Client: My target is a lipid/polyisoprenoid-binding YceI-like domain-containing protein from Flavobterium. The site combines helix, strand and loop residues, many aromatic or charged.

Target: MNILKSFALAILVTLGGLTTTAQTSKKVDASKSKVLWLAKKFGGQHDGDIKLKEGQLIFNGKELKGGNFTVDMTTINTLDLQGEWKNKLDVHLKDGDFFAVDKFPTSTLVFKKIGKKSTNTYSIEADLTIKGITNPIKFDLVTNKNVASATLMVDRTKYDVKYASKNFGALADKAIDDEFELKVQLKY

Starting minibinder: SLKETLIDLARNQPGSLLEFLIDYIEEYPDAMEEYQEVEAILEELVEENPDDEKIQEAAKYIKNYIIWQQ

The predicted pose of the binder on its target:
């Protein structure tokens, strides 16, 4: 088969695959996206950020049909502390009694069900995997142009992150809340 | 006395160290300088007893408690 016939055949197969109800993957720009975490404890809180490694939203036309995301756990970063205490908290968050980042360097979220709540607001049911443990989580995703935003409340104890949990032996006035908050802004 | 208590527990009842620390923090909730002293003592005891998991557990507990109080 000559070069022109092989090229034309490849083009026809590609075009044939694109003529149906094709889904479009829109990659997230990780460098322009933000994932902010908030951990509350009795009498205070700590906050910071973490970086996406990669992610995408999947559309059929204007309709959101899917999404998957990978978080780089090695980038967990405390913002409300500085110097030695910042470094010590970052080390503990990566340690084996917390996220165990040496063994589990990534976390993932994969959309499983998508409902439309209103204009630009979707109800999402997703599989969240942290420390190799997968649990369902529900949240709203709000889109505006090429920005998608969400707030997630994550129960860390479902992912074997039980350090200083009052439901696993910590005193209430010494405890870190079992839920932590993620505020997410994706640019795509 | 605090040092003597920690050394005695580490040598004779290392499994009681964590309960002692929890009780100490409850009784003296604002004693950050003493907590740092306890950490230093337990770190020495870990070095002297590298295979004792109860001493390691106690040292780790007070270390991480201090960090989260910042």
């Amino acid at each position: 088969m000559n070069i022109l016939k092989s090229f034309a055949l490849a083009i026809l197969v590609t075009l044939g695959g694109l003529t149906t109800t094709a889904q479009t993957s829109k990659k997230v720009d990780a460098s322009k996206s933000k994932v902010l975490w908030l951990a509350k404890k009795f009498g205070g809180q700590h906050d910071g950020d973490i970086k996406l490694k990669e992610g995408q939203l999947i559309f059929n036309g204007k309709e959101l049909k899917g999404g998957n995301f990978t978080v780089d756990m090695t980038t967990i970063n405390t913002l409300d502390l500085q110097g030695e205490w910042k470094n010590k908290l970052d080390v503990h968050l990566k340690d084996g009694d917390f996220f165990a980042v040496d063994k589990f360097p990534t976390s993932t979220l994969v959309f499983k069900k998508i409902g439309k709540k209103s204009t630009n607001t979707y109800s999402i049911e997703a599989d969240l995997t942290i420390k190799g443990i997968t649990n369902p989580i529900k949240f709203d995703l709000v889109t505006n142009k090429n920005v998608a935003s969400a707030t997630l409340m994550v129960d860390r104890t479902k992912y074997d992150v039980k350090y200083a949990s009052k439901n696993f032996g910590a005193l209430a006035d010494k405890a870190i809340d079992d839920e932590f908050e993620l505020k997410v802004q994706l640019k795509y | 006395s605090l040092k003597e208590t920690l050394i005695d527990l580490a040598r004779n009842q290392p499994g009681s160290l964590l309960e002692f620390l929890i009780d100490y923090i409850e009784e003296y909730p604002d004693a950050m300088e003493e907590y740092q002293e306890v950490e230093a003592i337990l770190e020495e005891l870990v070095e002297e007893n590298p295979d004792d998991e109860k001493i390691q557990e106690a040292a780790k507990y007070i270390k991480n408690y201090i960090i989260w109080q910042q």

Consultant: All contacts and outcomes here are computed from predicted structures of the interface, not measured. Initially, the binder's fourth helix makes most contacts, setting Trp68 among target Ala39, His46, Leu89, His92, Leu93, Phe98 and Ile176.

Client: What does Lys60Thr + Tyr65Phe do in that helix?

Consultant: It gives a poorer predicted binder. Lys60 forms salt bridges with target Asp95 and Asp97, whereas short, neutral threonine only grazes Asp97. Phe65 keeps tyrosine's contact with target Lys174 and adds a backbone hydrogen bond to Tyr163. The lost charge pairing may be the cost.

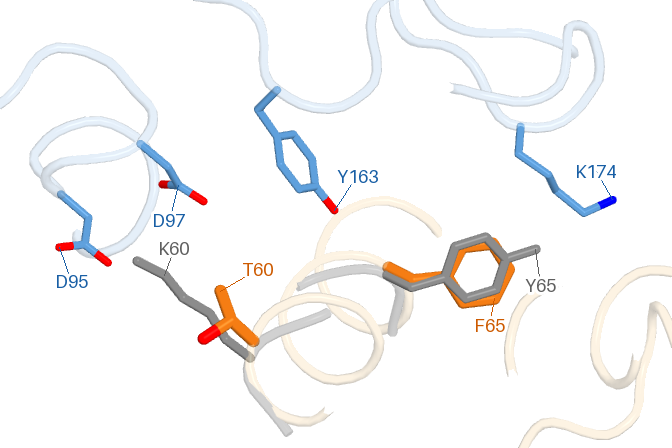
Lys60Thr + Tyr65Phe, with old side chains gray, new ones orange, and target Asp95, Asp97, Tyr163 and Lys174 blue. The close-ups each come from a single predicted structure, whose polar contacts are dashed; the text goes by what most predictions agree on, which may be fewer bonds.

Client: And Asn64Tyr + Gln69Ala?

Consultant: The predicted effect is negative. Asn64 hydrogen-bonds to target His92 and rests against Tyr163, while Gln69 brushes target Lys41. The variant has no reliable placement, so crowding by tyrosine is only a guess.

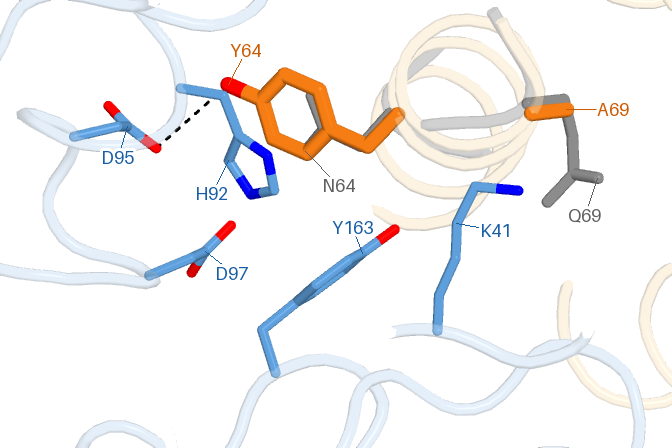
Asn64Tyr + Gln69Ala, with target Lys41, His92 and Tyr163.

Client: What about Asn64Gln + Trp68Val?

Consultant: Expect a much weaker binder, with no dependable pose. Valine can neither fill tryptophan's largely hydrophobic pocket nor copy its side-chain hydrogen bond to target His92. That likely hurts, though lengthening Asn64 may too.

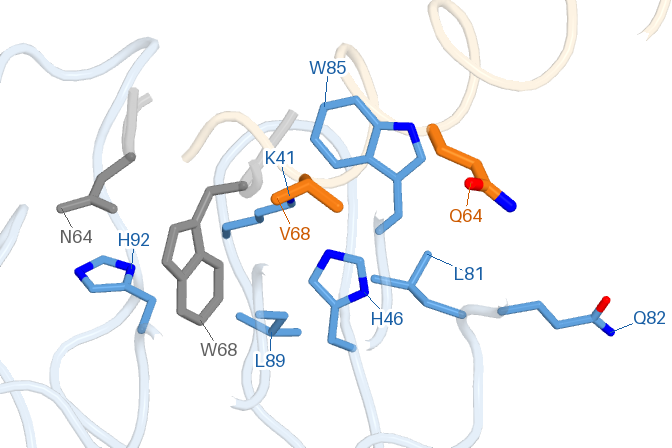
Asn64Gln + Trp68Val, with target His46, Leu89 and His92.

Client: Glu39Gln, in the third helix?

Consultant: It is computed to be unfavorable. The swap removes a charge, but neither residue touches the target consistently, so contacts don't explain this.

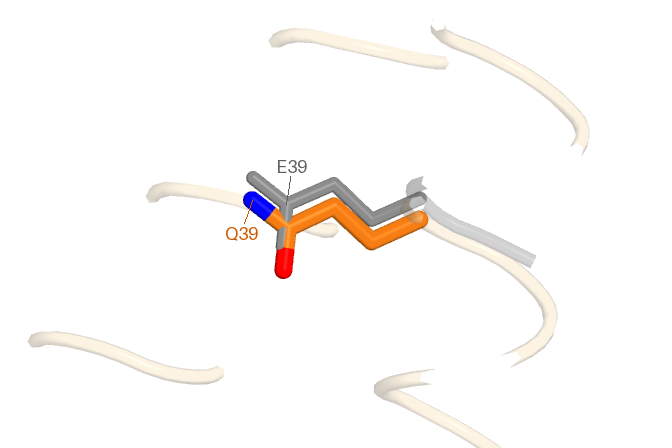
Glu39Gln, with no target residue near enough to draw.

Client: How does Tyr65Gln + Trp68Met fare?

Consultant: It is a far poorer predicted binder, and its placement is uncertain. One lost ring lay against target Lys174, the other in the pocket. Flexible methionine probably substitutes badly for a broad, flat indole, but the swaps aren't separated.

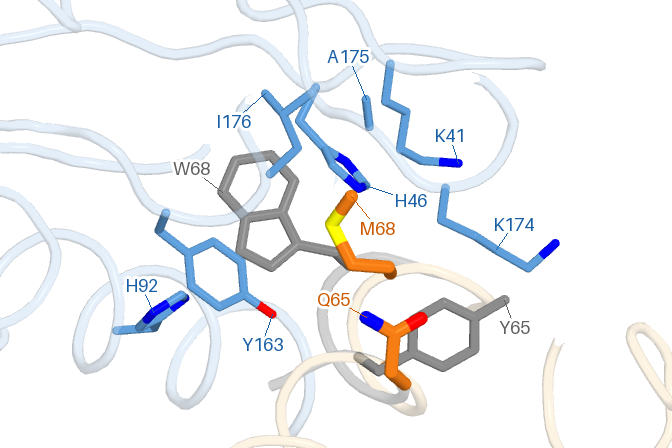
Tyr65Gln + Trp68Met laid onto the earlier pose, with target His46, His92 and Lys174.

Client: And Lys60Thr + Gln70Ile?

Consultant: The predicted effect is strongly negative, leaving no trustworthy pose. Besides removing Lys60's charge, it replaces the terminal Gln70, which touches target Leu81 and hydrogen-bonds to Trp85. Isoleucine's side chain cannot hydrogen-bond, so both polar losses may count.

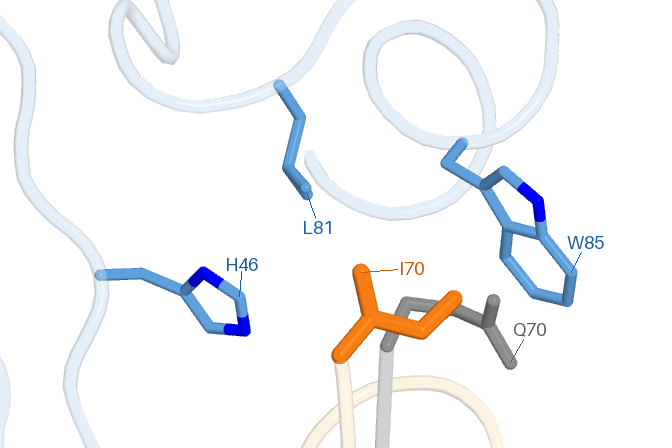
Gln70Ile, with target His46, Leu81 and Trp85.

Client: What about Tyr65Phe alone?

Consultant: Predicted binding is about unchanged, so the start remains the running best. The ring still meets target Lys174, and backbone hydrogen bonds to target Tyr163 and Lys41 appear, while binder Gln70 leaves target Leu81. The hydroxyl seems dispensable here, which implicates Lys60Thr in the first variant.

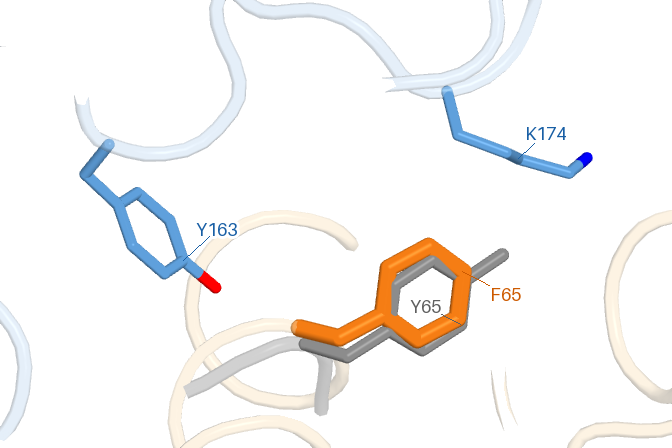
Tyr65Phe, with target Tyr163 and Lys174.

Client: Ile67Val + Gln70Ala?

Consultant: That is computed to be very unfavorable. Ile67 nestles against Trp85, Lys88 and Leu89 on a target helix, and binder Gln70 also meets that tryptophan. Trimming both plausibly leaves this surface poorly covered, though no clear pose emerges to confirm it.

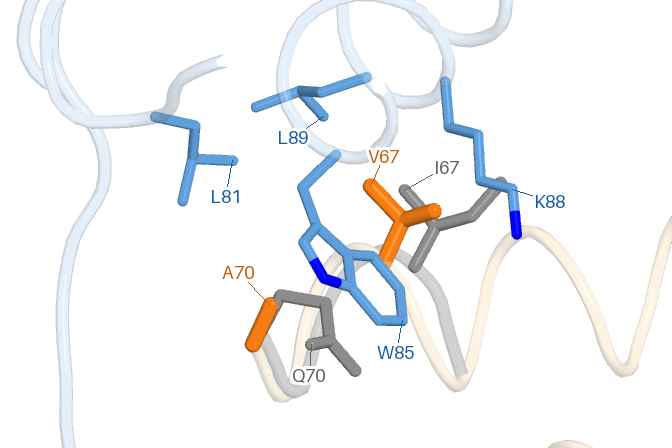
Ile67Val + Gln70Ala, with target Leu81, Trp85, Lys88 and Leu89.

Client: And Gln69Met?

Consultant: It is a far better predicted binder and becomes the running best. Where glutamine only skimmed target Lys41, methionine lies against it, probably suiting lysine's hydrocarbon stem. Binder Pro29 gains target Phe42 and binder Tyr61 gains target Tyr163, although binder Ile25 and Tyr65 stop packing against target Lys174.

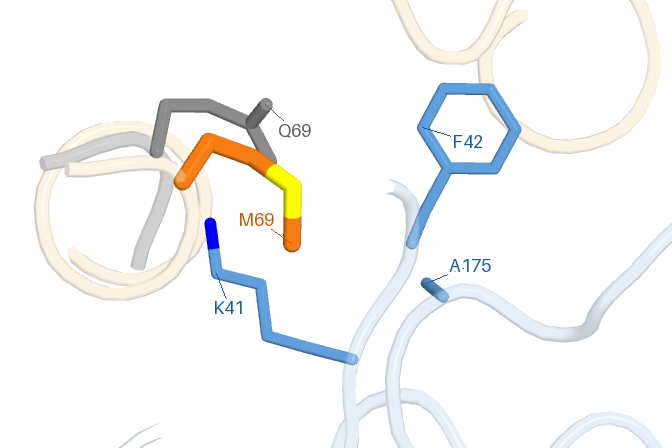
Gln69Met, with target Lys41, Phe42 and Ala175.

Client: What does Glu26Ser + Tyr65Ala do?

Consultant: A weaker binder is expected. In the second helix, Glu26 hardly reaches target Ala170, whereas serine gains hydrogen bonds with target Leu171 and Lys174. Ala65 keeps the backbone bond to target Tyr163. However, binder Trp68 and Met69 lose their packing against target Lys41, which may outweigh those gains.

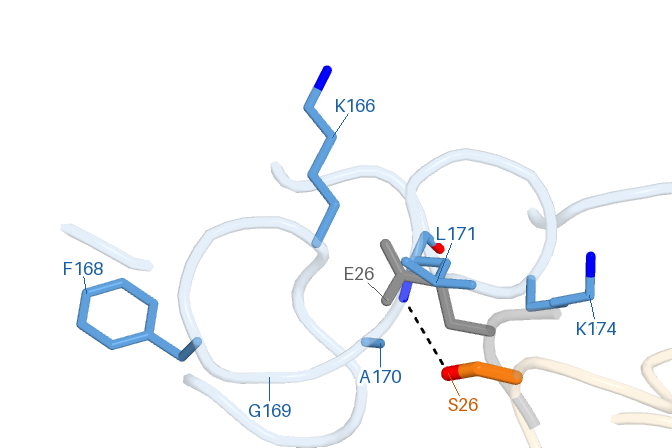
Glu26Ser, with target Ala170, Leu171 and Lys174.

Client: Asp23Phe + Ile67Tyr?

Consultant: The predicted effect is sharply negative, with no settled pose. Asp23 has no lasting target contact, so suspicion falls on tyrosine being too bulky for Ile67's place against the target helix. Neither swap is isolated, though.

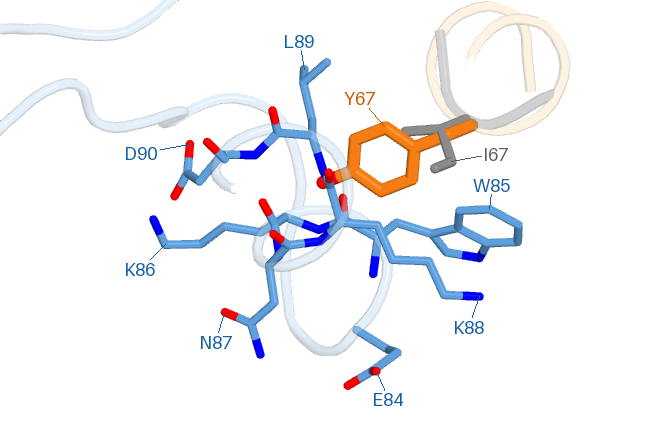
Ile67Tyr laid onto the earlier pose, with target Trp85, Lys88 and Leu89.

Client: How about Pro29Glu + Met69Gln?

Consultant: It is a poorer predicted binder. In a binder loop, Pro29's contact with target Phe42 gives way to a salt bridge with Lys174, but glutamate also approaches the like-charged target Asp173. Gln69 scarcely reaches target Lys41, and binder Tyr61 loses target Tyr163. Undoing the methionine probably contributes.

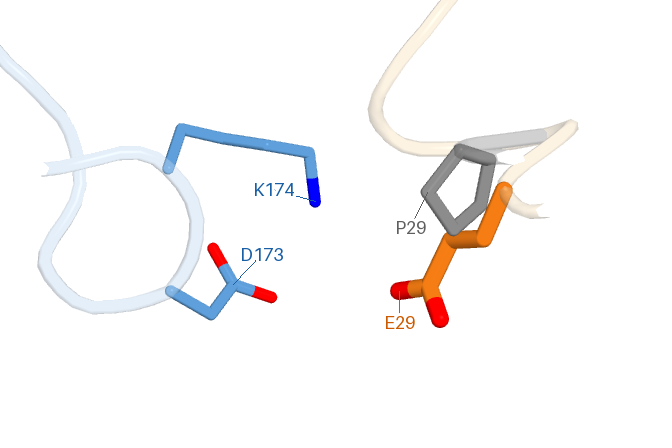
Pro29Glu, the old binder laid onto the new pose, with target Asp173 and Lys174.

Client: And Asn64Phe?

Consultant: This is computed to be highly unfavorable. Phenylalanine still touches target His92 and Tyr163 and adds Asp95, but loses the hydrogen bond to His92. Together with the tyrosine and glutamine variants, that suggests a need for a small polar side chain with asparagine's reach.

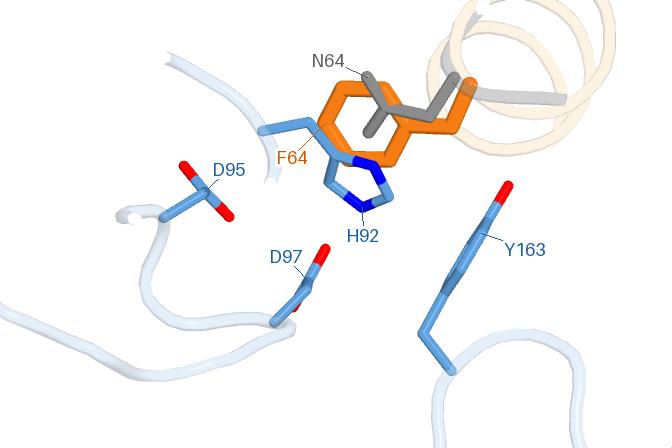
Asn64Phe, with target His92, Asp95 and Tyr163.

Client: Tyr35Phe + Gln36Met?

Consultant: The predicted effect is positive, and both join Met69 in the running best. Neither third-helix position holds a steady target contact before or after, but binder Glu26 gains contacts with target Leu171 and Ala172. The more hydrophobic pair may act indirectly, by adjusting how the helices sit.

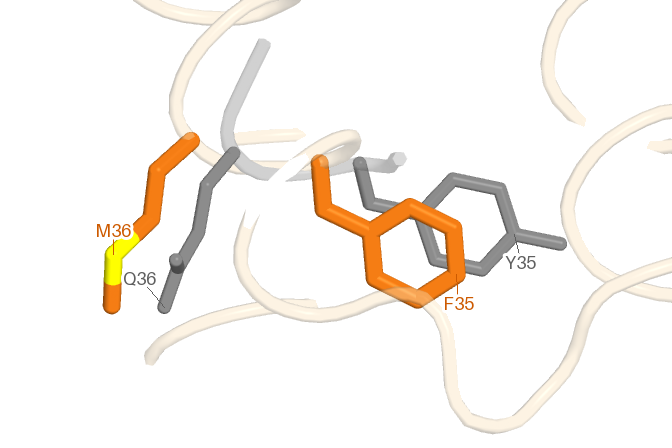
Tyr35Phe + Gln36Met, with no target residue near enough to draw.

Client: What about Ala10Leu + Met32Asp?

Consultant: It is expected to be a stronger binder, and both swaps are kept. Unlike methionine, Asp32 in the third helix engages the target, hydrogen-bonding to Trp85. Position 10, in the first helix, stays off the interface. Binder Glu26 trades target Leu171 for Phe42 and a salt bridge with Lys174. These polar links may help, but neither swap can take sole credit.

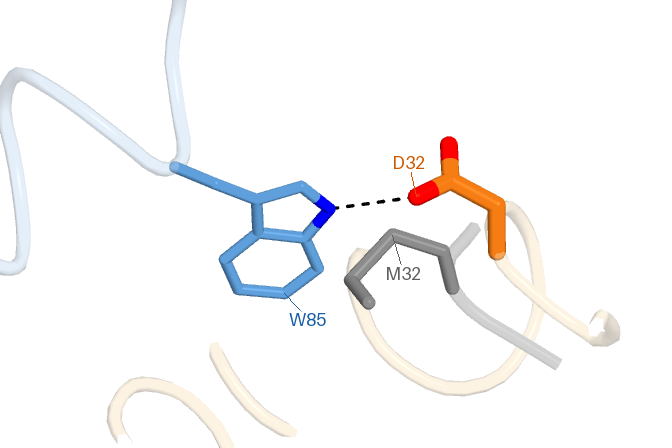
Met32Asp, the old binder laid onto the new pose, with target Trp85.

Client: Which design is best overall?

Consultant: That one, a far better predicted binder than the start, with a confidently modelled interface. It carries Ala10Leu + Met32Asp + Tyr35Phe + Gln36Met + Gln69Met.

Final sequence: SLKETLIDLLRNQPGSLLEFLIDYIEEYPDADEEFMEVEAILEELVEENPDDEKIQEAAKYIKNYIIWMQ

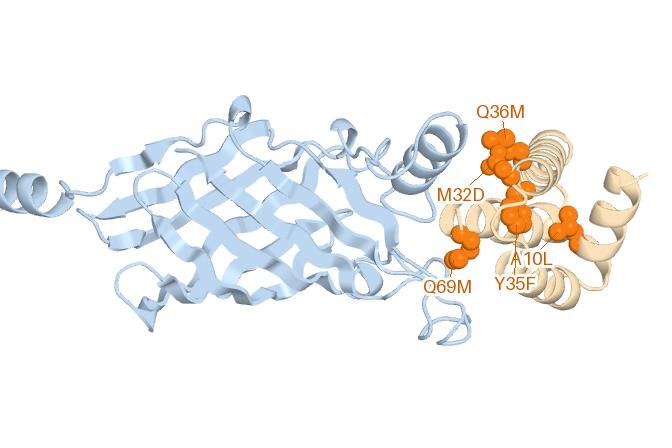
The final complex, with the target pale blue, the binder pale orange and changed side chains as orange spheres.

Client: So what does this target want from a binder?

Consultant: The predictions favor a fourth helix with tryptophan at 68 for the pocket, asparagine at 64 for target His92, isoleucine at 67 for the target helix, and methionine at 69 against target Lys41 and Phe42. Single swaps support 64 and 69, while the evidence for 67 and 68 comes from pairs.

Around that core, the best design surrounds target Trp85 with hydrophobic Phe35, Met36 and Ile66 and polar Asp32 and Gln70. Its acids meet lysines: Glu26 pairs with target Lys174, and Glu39 and Glu43 with target Lys88.

The predictions argue against enlarging binder position 64, shrinking 68, resizing 67 or removing Lys60's charge, and, less certainly, against replacing Gln70.